The target is an isochorismatase family protein from Veillonella, with the sequence: MNKKGNIMAQALIVIDIQEGLVKENPYNAKNFISNTKAIIQHFRDQNIEVIFIRHSEDEGLLATGSDNWQVYHELKPQENEKIWRNRFAQLKTTNEMLSIN

The starting design is an 82-residue minibinder: QEFIAFVISNLSLGALSEEDRERVRRAAERIAELLRRAAPGEPVEVEAEVRSLDGKFPFIEFRFRPALGAEEIAEAFRRLLR

The predicted pose of the binder on its target:
Amino acid sequence: MNKKGNIMAQALIVIDIQEGLVKENPYNAKNFISNTKAIIQHFRDQNIEVIFIRHSEDEGLLATGSDNWQVYHELKPQENEKIWRNRFAQLKTTNEMLSIN
Amino acid sequence: QEFIAFVISNLSLGALSEEDRERVRRAAERIAELLRRAAPGEPVEVEAEVRSLDGKFPFIEFRFRPALGAEEIAEAFRRLLR
Repeated sequence: MNKKGNIMAQALIVIDIQEGLVKENPYNAKNFISNTKAIIQHFRDQNIEVIFIRHSEDEGLLATGSDNWQVYHELKPQENEKIWRNRFAQLKTTNEMLSIN
Repeated sequence: QEFIAFVISNLSLGALSEEDRERVRRAAERIAELLRRAAPGEPVEVEAEVRSLDGKFPFIEFRFRPALGAEEIAEAFRRLLR
């Protein structure tokens, strides 16, 4: 267990930035990926934990184990960085949380 | 003591109009409510704010004011996202 003291628990959470989803949105991809890489590097430089979230399907674009399912390669997830399953419901949770319809 | 989570997503908001920023603020509040419910034990205060790196790429900062230790709040957050 880490000492308490003055250290604040922090994490950068990178949600659903996966090969197949980046391919589906090519017009935004360059800027978005460039900015995302800069943000990830910024938090790595501050020794803040980086956690990747991956949406997983039984079949289809993001089928578990497929190339499209992988975290986008340019983000270069490190061996010590966690990759977790998206719990917020199947395909729709991230859209619903980041969009108010 | 606080636990701070910074969130970015494949649906991240590039250069944003004020209307887009307001949508992100509302979504951030919905996420904060879900995180409040995921926290174990005593009620946890969660605040959400849109931040940006160099004014370009937005991300969401969540601040948890825990009734429990930071590790318990982090575990609740991990449970919500698993």

The site is largely hydrophobic, comprising a target strand from Q10 to I15, a helical face bearing I39 and F43, and another strand bearing I51 and I53. The binder's first strand pairs with target A9, A11, I13 and I15 through backbone hydrogen bonds from I4, F6 and I8, while binder L53, F57 and F59 cover the helical face. All structures and binding changes described here are computed, not measured. Each mutant introduces swaps into the current lead, the best binder so far.

## Mutant 1: F6L, L80I

With F6L and L80I, the binder is predicted to bind far less strongly than the starting design. Binder F6 lies against target Q10, L12 and F43, whereas L80, in the binder's second helix, has no lasting contact. The mutant cannot be placed reliably on the target. Loss of the aromatic ring is the likelier cause, although the swaps are not tested separately.

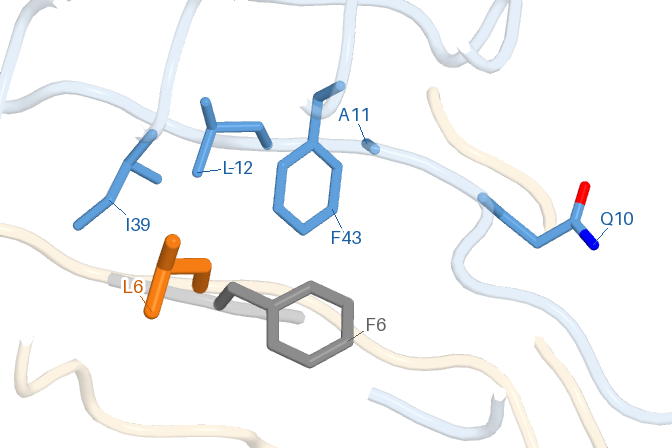
The F6L swap, with the old side chain in gray, the new one in orange, and target residues including Q10, L12 and F43 in blue. Only one of the repeated predictions is pictured each time, with dashes for its possible hydrogen bonds; some don't hold up in repeat predictions, and the text doesn't count them.

## Mutant 2: E2D, I31Y, F77Y

The combination of E2D, I31Y and F77Y is predicted to reduce affinity sharply. In the current lead, binder E2 grazes target M8 and A9, first-helix I31 meets target M97, and F77 has no regular partner. No dependable complex emerges, perhaps because the tyrosines bring hydroxyl groups into hydrophobic packing.

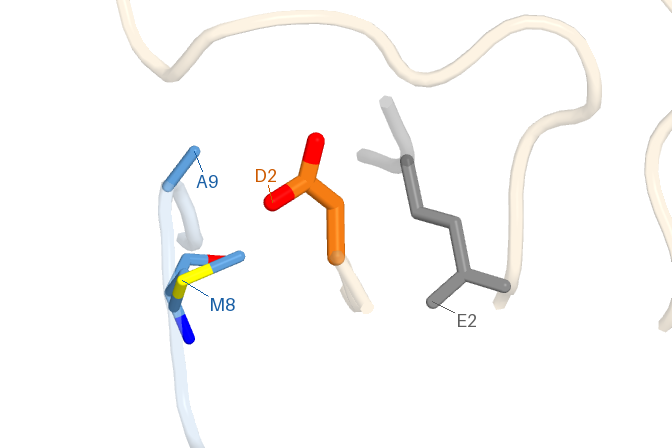
The E2D swap beside target M8 and A9.

## Mutant 3: V7K, S9E, R30K

Following V7K, S9E and R30K, predicted affinity falls steeply relative to the current lead. Binder V7 and S9 originally rest on target I15, and binder R30 on target I100. The mutant's position is uncertain, but placing charges around the nonpolar target I15 plausibly disrupts the strand pairing.

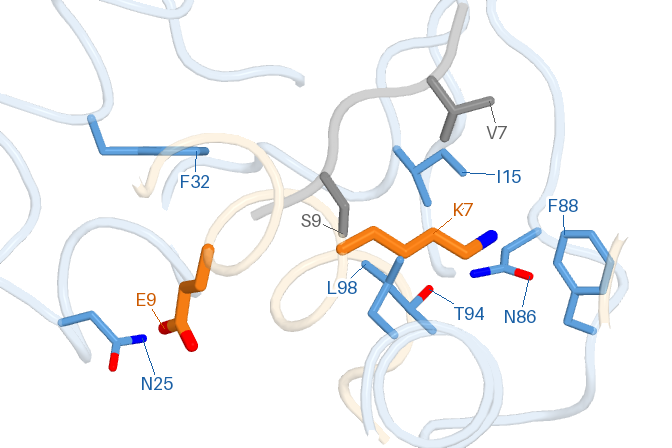
V7K and S9E near target I15, F32 and T94, with the mutant laid onto the earlier design's pose.

## Mutant 4: S12L, A74V, L80V

S12L, A74V and L80V reinforce the modelled interaction. The binder shifts, and V74 in its second helix reaches target I15 and I53, where alanine made no consistent contact. Binder residue 12 still only brushes target F32, and residue 80 remains unengaged. The added hydrophobic packing makes V74 a likely, though unproven, contributor. This mutant becomes the current lead.

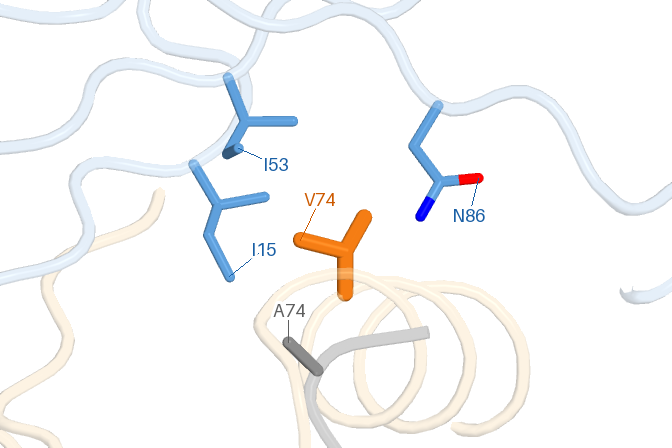
A74V beside target I15, I53 and N86, with the old binder laid onto the new pose.

## Mutant 5: R63L, V74I, R79Q

Given R63L, V74I and R79Q, the binder is expected to bind much more weakly. Neither arginine steadily touches the target, while V74 sits against target I15 and I53. With no credible placement for the mutant, crowding by isoleucine cannot be distinguished from an indirect effect of removing the charges.

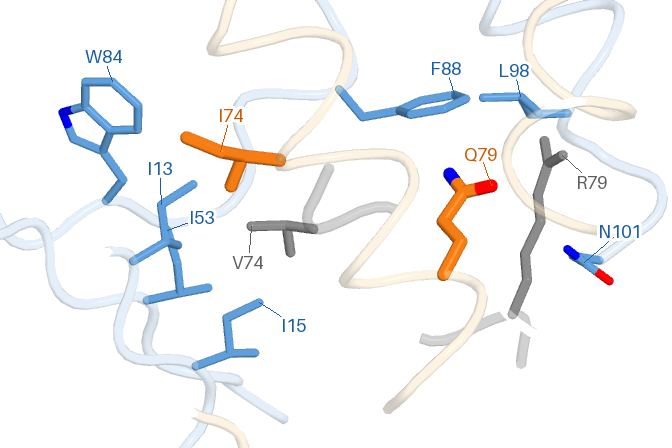
V74I and R79Q with target residues including I15, I53, W84 and F88.

## Mutant 6: A5V, R63W, V74T

Together, A5V, R63W and V74T are strongly affinity-reducing in the prediction. Binder A5 lightly touches target A11 and I13, and third-strand R63 has no stable partner. The new contacts are unresolved. Threonine resembles valine in shape, but its hydroxyl may be poorly accommodated against target I15 and I53.

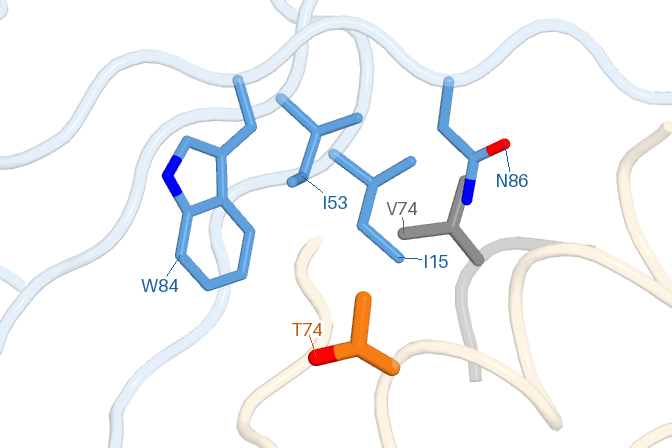
V74T near target I15, I53 and W84, with the mutant laid onto the earlier design's pose.

## Mutant 7: E2I, A5L, V74F

Computed affinity decreases after E2I, A5L and V74F. Binder I2 gains backbone hydrogen bonds to target N6 and M8, and binder L5 settles onto target A11 and I13. However, the binder moves, residue 74 exchanges target I15 for W84, and binder R78 loses its salt bridge to target D16. The bulky ring may displace the helix at a cost exceeding those gains.

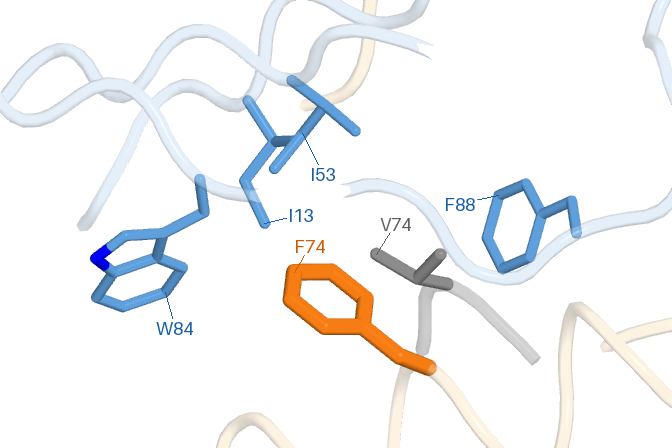
V74F among target I13, I53, W84 and F88, with the old binder laid onto the new pose.

## Mutant 8: F3P, V74L, R78L

F3P, V74L and R78L undermine the predicted interaction. Proline, a poor strand residue, retains little of F3's contact with target A9. In the shifted complex, L74 leaves target I15 and lies against I51, I53 and W84, while binder residue 78 trades target D16 and H55 for I53. Either the weakened strand or the rearranged helix could account for the decline.

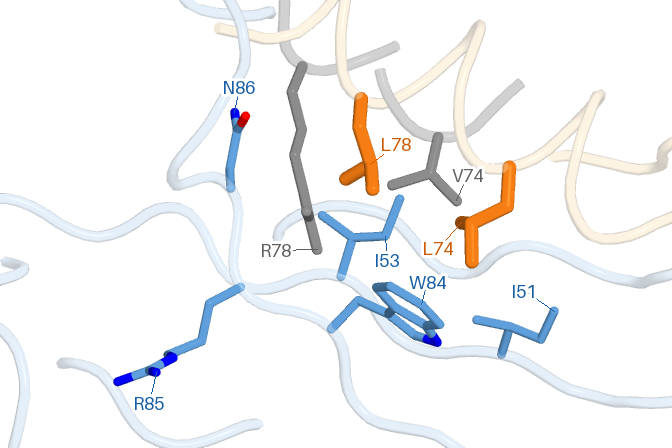
R78L and V74L near target I51, I53 and W84, with the old binder laid onto the new pose.

## Mutant 9: V7R, F57M

A binder carrying V7R and F57M is predicted to hold the target far less tightly. In the current lead, V7 contacts target I15, and loop residue F57 covers target N35, A38 and I39. The mutant finds no convincing arrangement. As with V7K, a charge beside target I15 is suspect, though neither swap occurs alone.

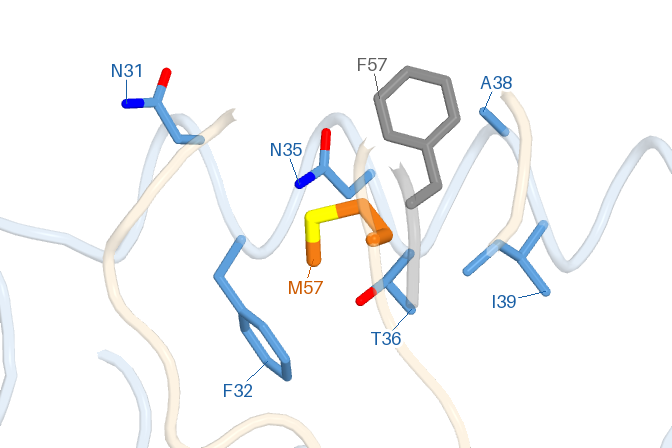
F57M near target N35, A38 and I39, with the mutant laid onto the earlier design's pose.

## Mutant 10: I4V, F77R, R79Y

I4V, F77R and R79Y amount to a large loss of predicted affinity. Binder I4 bonds to target A9 and A11 through its backbone, which valine could also do. F77, however, rests on target I15 in the current lead, so arginine may bury a charge. The mutant complex is too uncertain to confirm this.

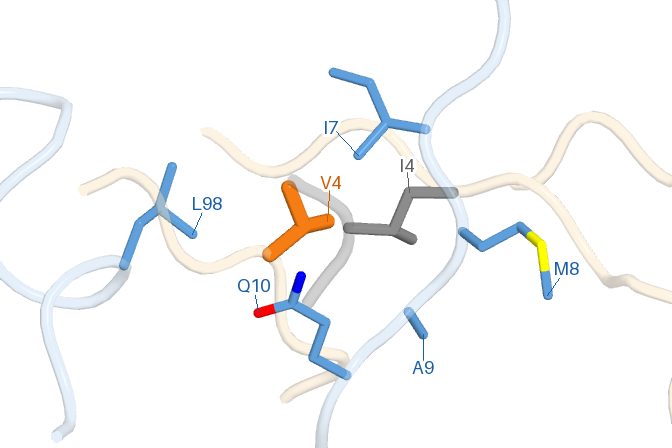
The I4V swap with target residues including M8, A9 and Q10.

## Mutant 11: F3L, F6M, E71D

Modelled affinity drops greatly following F3L, F6M and E71D. Binder residue 3 moves from target A9 to Q10. M6 keeps target F43 but loses Q10, L12 and the backbone bond to A11, and binder I4 loses its backbone bonds too. A new salt bridge from D71 to target K82 apparently cannot offset a partly unpaired strand.

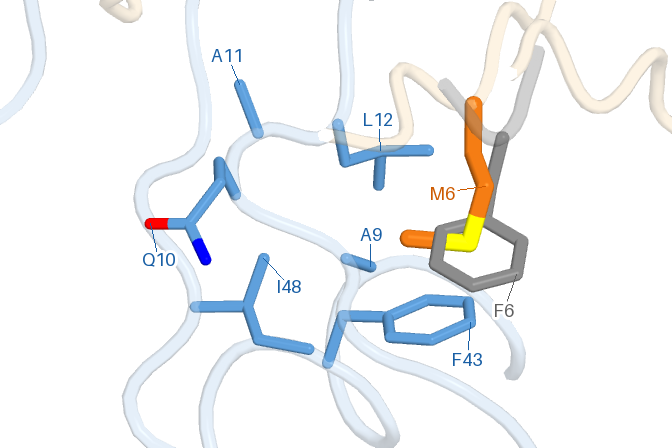
The F6M swap among target A9, Q10, L12 and F43.

## Mutant 12: A70Y, R79W

A70Y and R79W leave the computed interaction essentially undisturbed. In the binder's second helix, A70 touches target W84, and tyrosine extends this to target I13 and I51. Binder residue 79 stays unengaged. The contacts do not explain why broader packing brings no gain, and neither swap is kept.

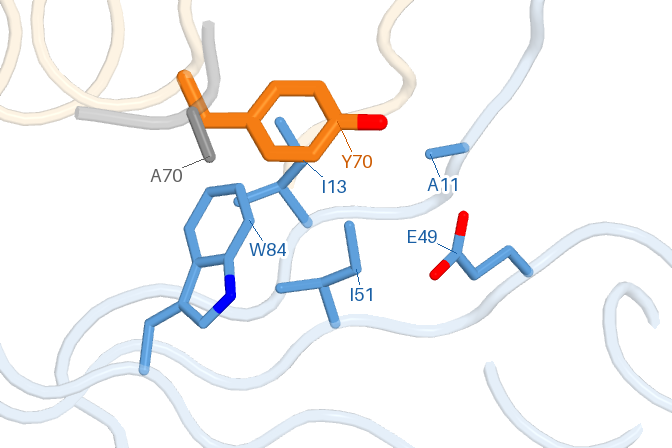
The A70Y swap beside target I13, E49, I51 and W84.

## Mutant 13: A5I, F59N, R79Q

With A5I, F59N and R79Q, the binder is expected to bind far less strongly. Third-strand F59 covers target I39 and F43, a nonpolar patch ill suited to asparagine, and isoleucine might crowd target A11 and I13. Both explanations are tentative, since the mutant has no reliable binding geometry.

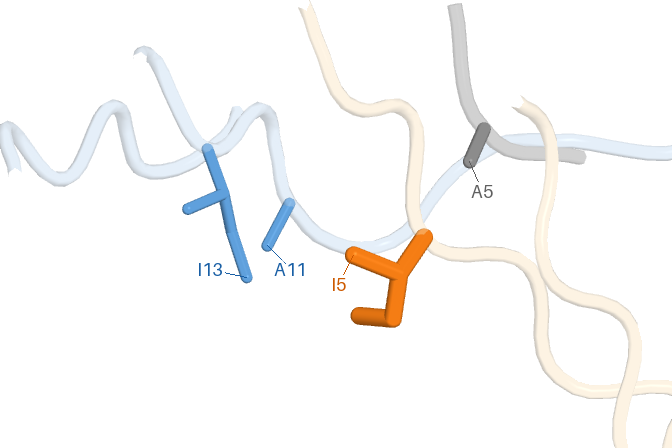
The A5I swap opposite target A11 and I13.

## Mutant 14: F6Y, A70R

The pairing of F6Y and A70R is predicted to enhance affinity. Y6 preserves the ring's packing and the backbone bonds while adding a hydrogen bond to target Q10. R70 leaves target W84 to lie along E49, I51 and K82, forming a salt bridge with E49 despite the nearby positive charge of K82. Either new polar contact could contribute, and both swaps enter the current lead.

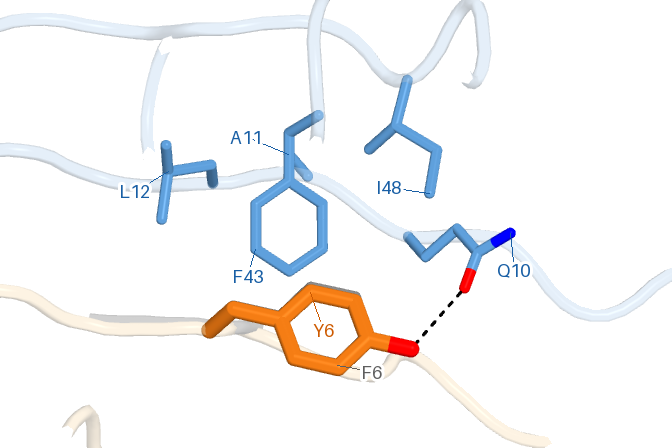
The F6Y swap beside target Q10, L12 and F43.

## Mutant 15: L13P, F57R, R78L

Predicted affinity increases following L13P, F57R and R78L. Binder loop residue 13 releases target F32, while R57 maintains the packing on target N35, A38 and I39. Binder R78 by now lies on target I53 and N86 without its earlier salt bridge, so leucine keeps those contacts and may cost less than in mutant 8.

As the binder shifts, its R70 reaches target W84, its V74 meets target I13, and its R82 forms a salt bridge with target D16, although some packing on target I15 and I51 is lost. The benefit may come from this repositioning. All three swaps are carried forward.

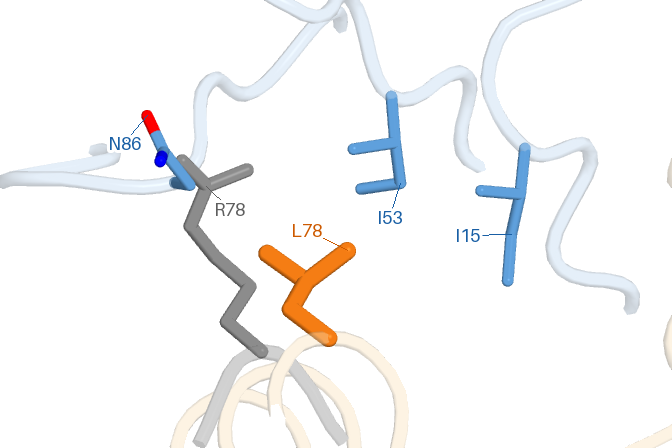
R78L near target I15, I53 and N86, with the old binder laid onto the new pose.

## Mutant 16: R57E, R70Y, E71R

R57E, R70Y and E71R severely weaken the modelled interaction. Y70 hydrogen-bonds to target E49 and K82 but cannot keep the salt bridge. Binder residue 57 loses target A38, while residue 71 stays on target W84. The accompanying shift separates binder R82 from target D16 and binder V74 from target I53, suggesting a cost spread across the interface.

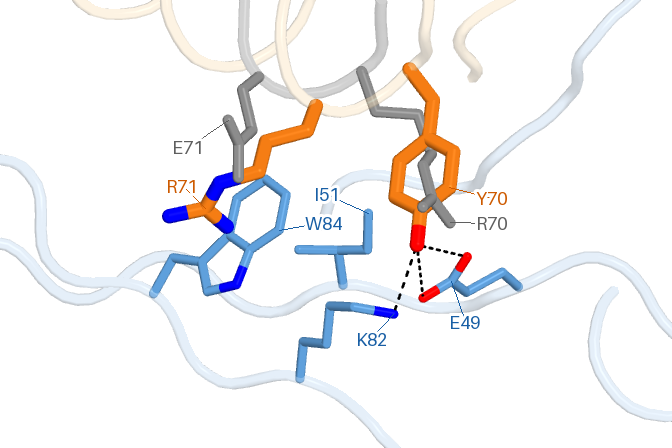
R70Y and E71R near target E49, K82 and W84, with the old binder laid onto the new pose.

## Mutant 17: L78W, R82D

After L78W and R82D, the binder is predicted to bind less strongly. W78 retains target I53 and N86 and adds F88, but the binder's terminal residue gives up its salt bridge to target D16 and hydrogen bond to target H55, merely skimming F88. The charge reversal probably outweighs the extra packing.

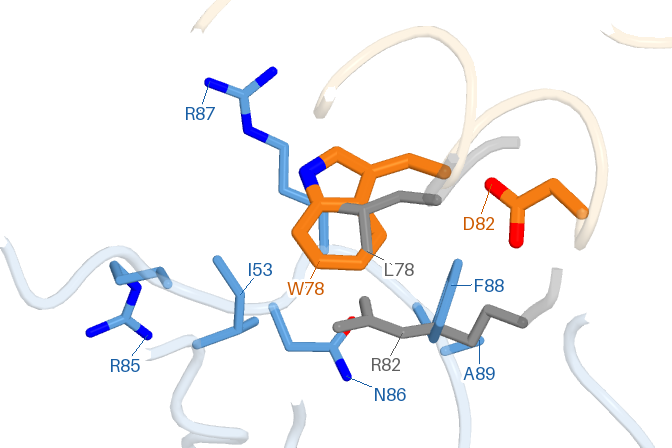
L78W and R82D near target I53, N86 and F88, with the old binder laid onto the new pose.

## What the target favors

The best design is mutant 15, which carries F6Y, S12L, L13P, F57R, A70R, A74V, R78L and L80V. Its interface is modelled with confidence, and it is predicted to bind far better than the starting design.

Its sequence is: QEFIAYVISNLLPGALSEEDRERVRRAAERIAELLRRAAPGEPVEVEAEVRSLDGKRPFIEFRFRPALGREEIVEAFLRVLR

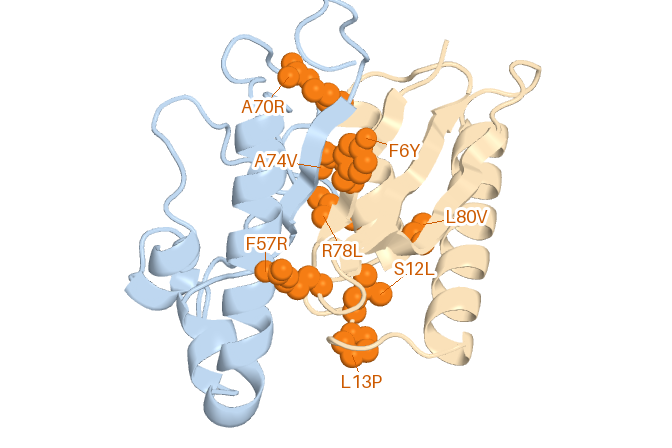
The final complex, with the target in pale blue, the binder in pale orange, and side chains that differ from the start as orange spheres.

The predictions favor a binder strand paired through positions 4, 6 and 8 with the target backbone from A9 to I15. They favor an aromatic ring at binder position 6, where tyrosine also bonds to target Q10, and nonpolar side chains at 7, 8, 53 and 59 to cover target I15 and the helical face. Binder position 57 accommodates phenylalanine or arginine.

Along the binder's second helix, the favored pattern is a hydrophobic center of V74, F77 and L78 over target I13 and I53, flanked by binder R70 and R82 pairing with target E49 and D16. Because swaps always come in groups, individual preferences remain inferences. With that caution, the predictions argue against leucine or methionine at binder position 6, charges at 7 or 77, a small polar residue at 59, larger or polar replacements for V74, and removal of either flanking arginine.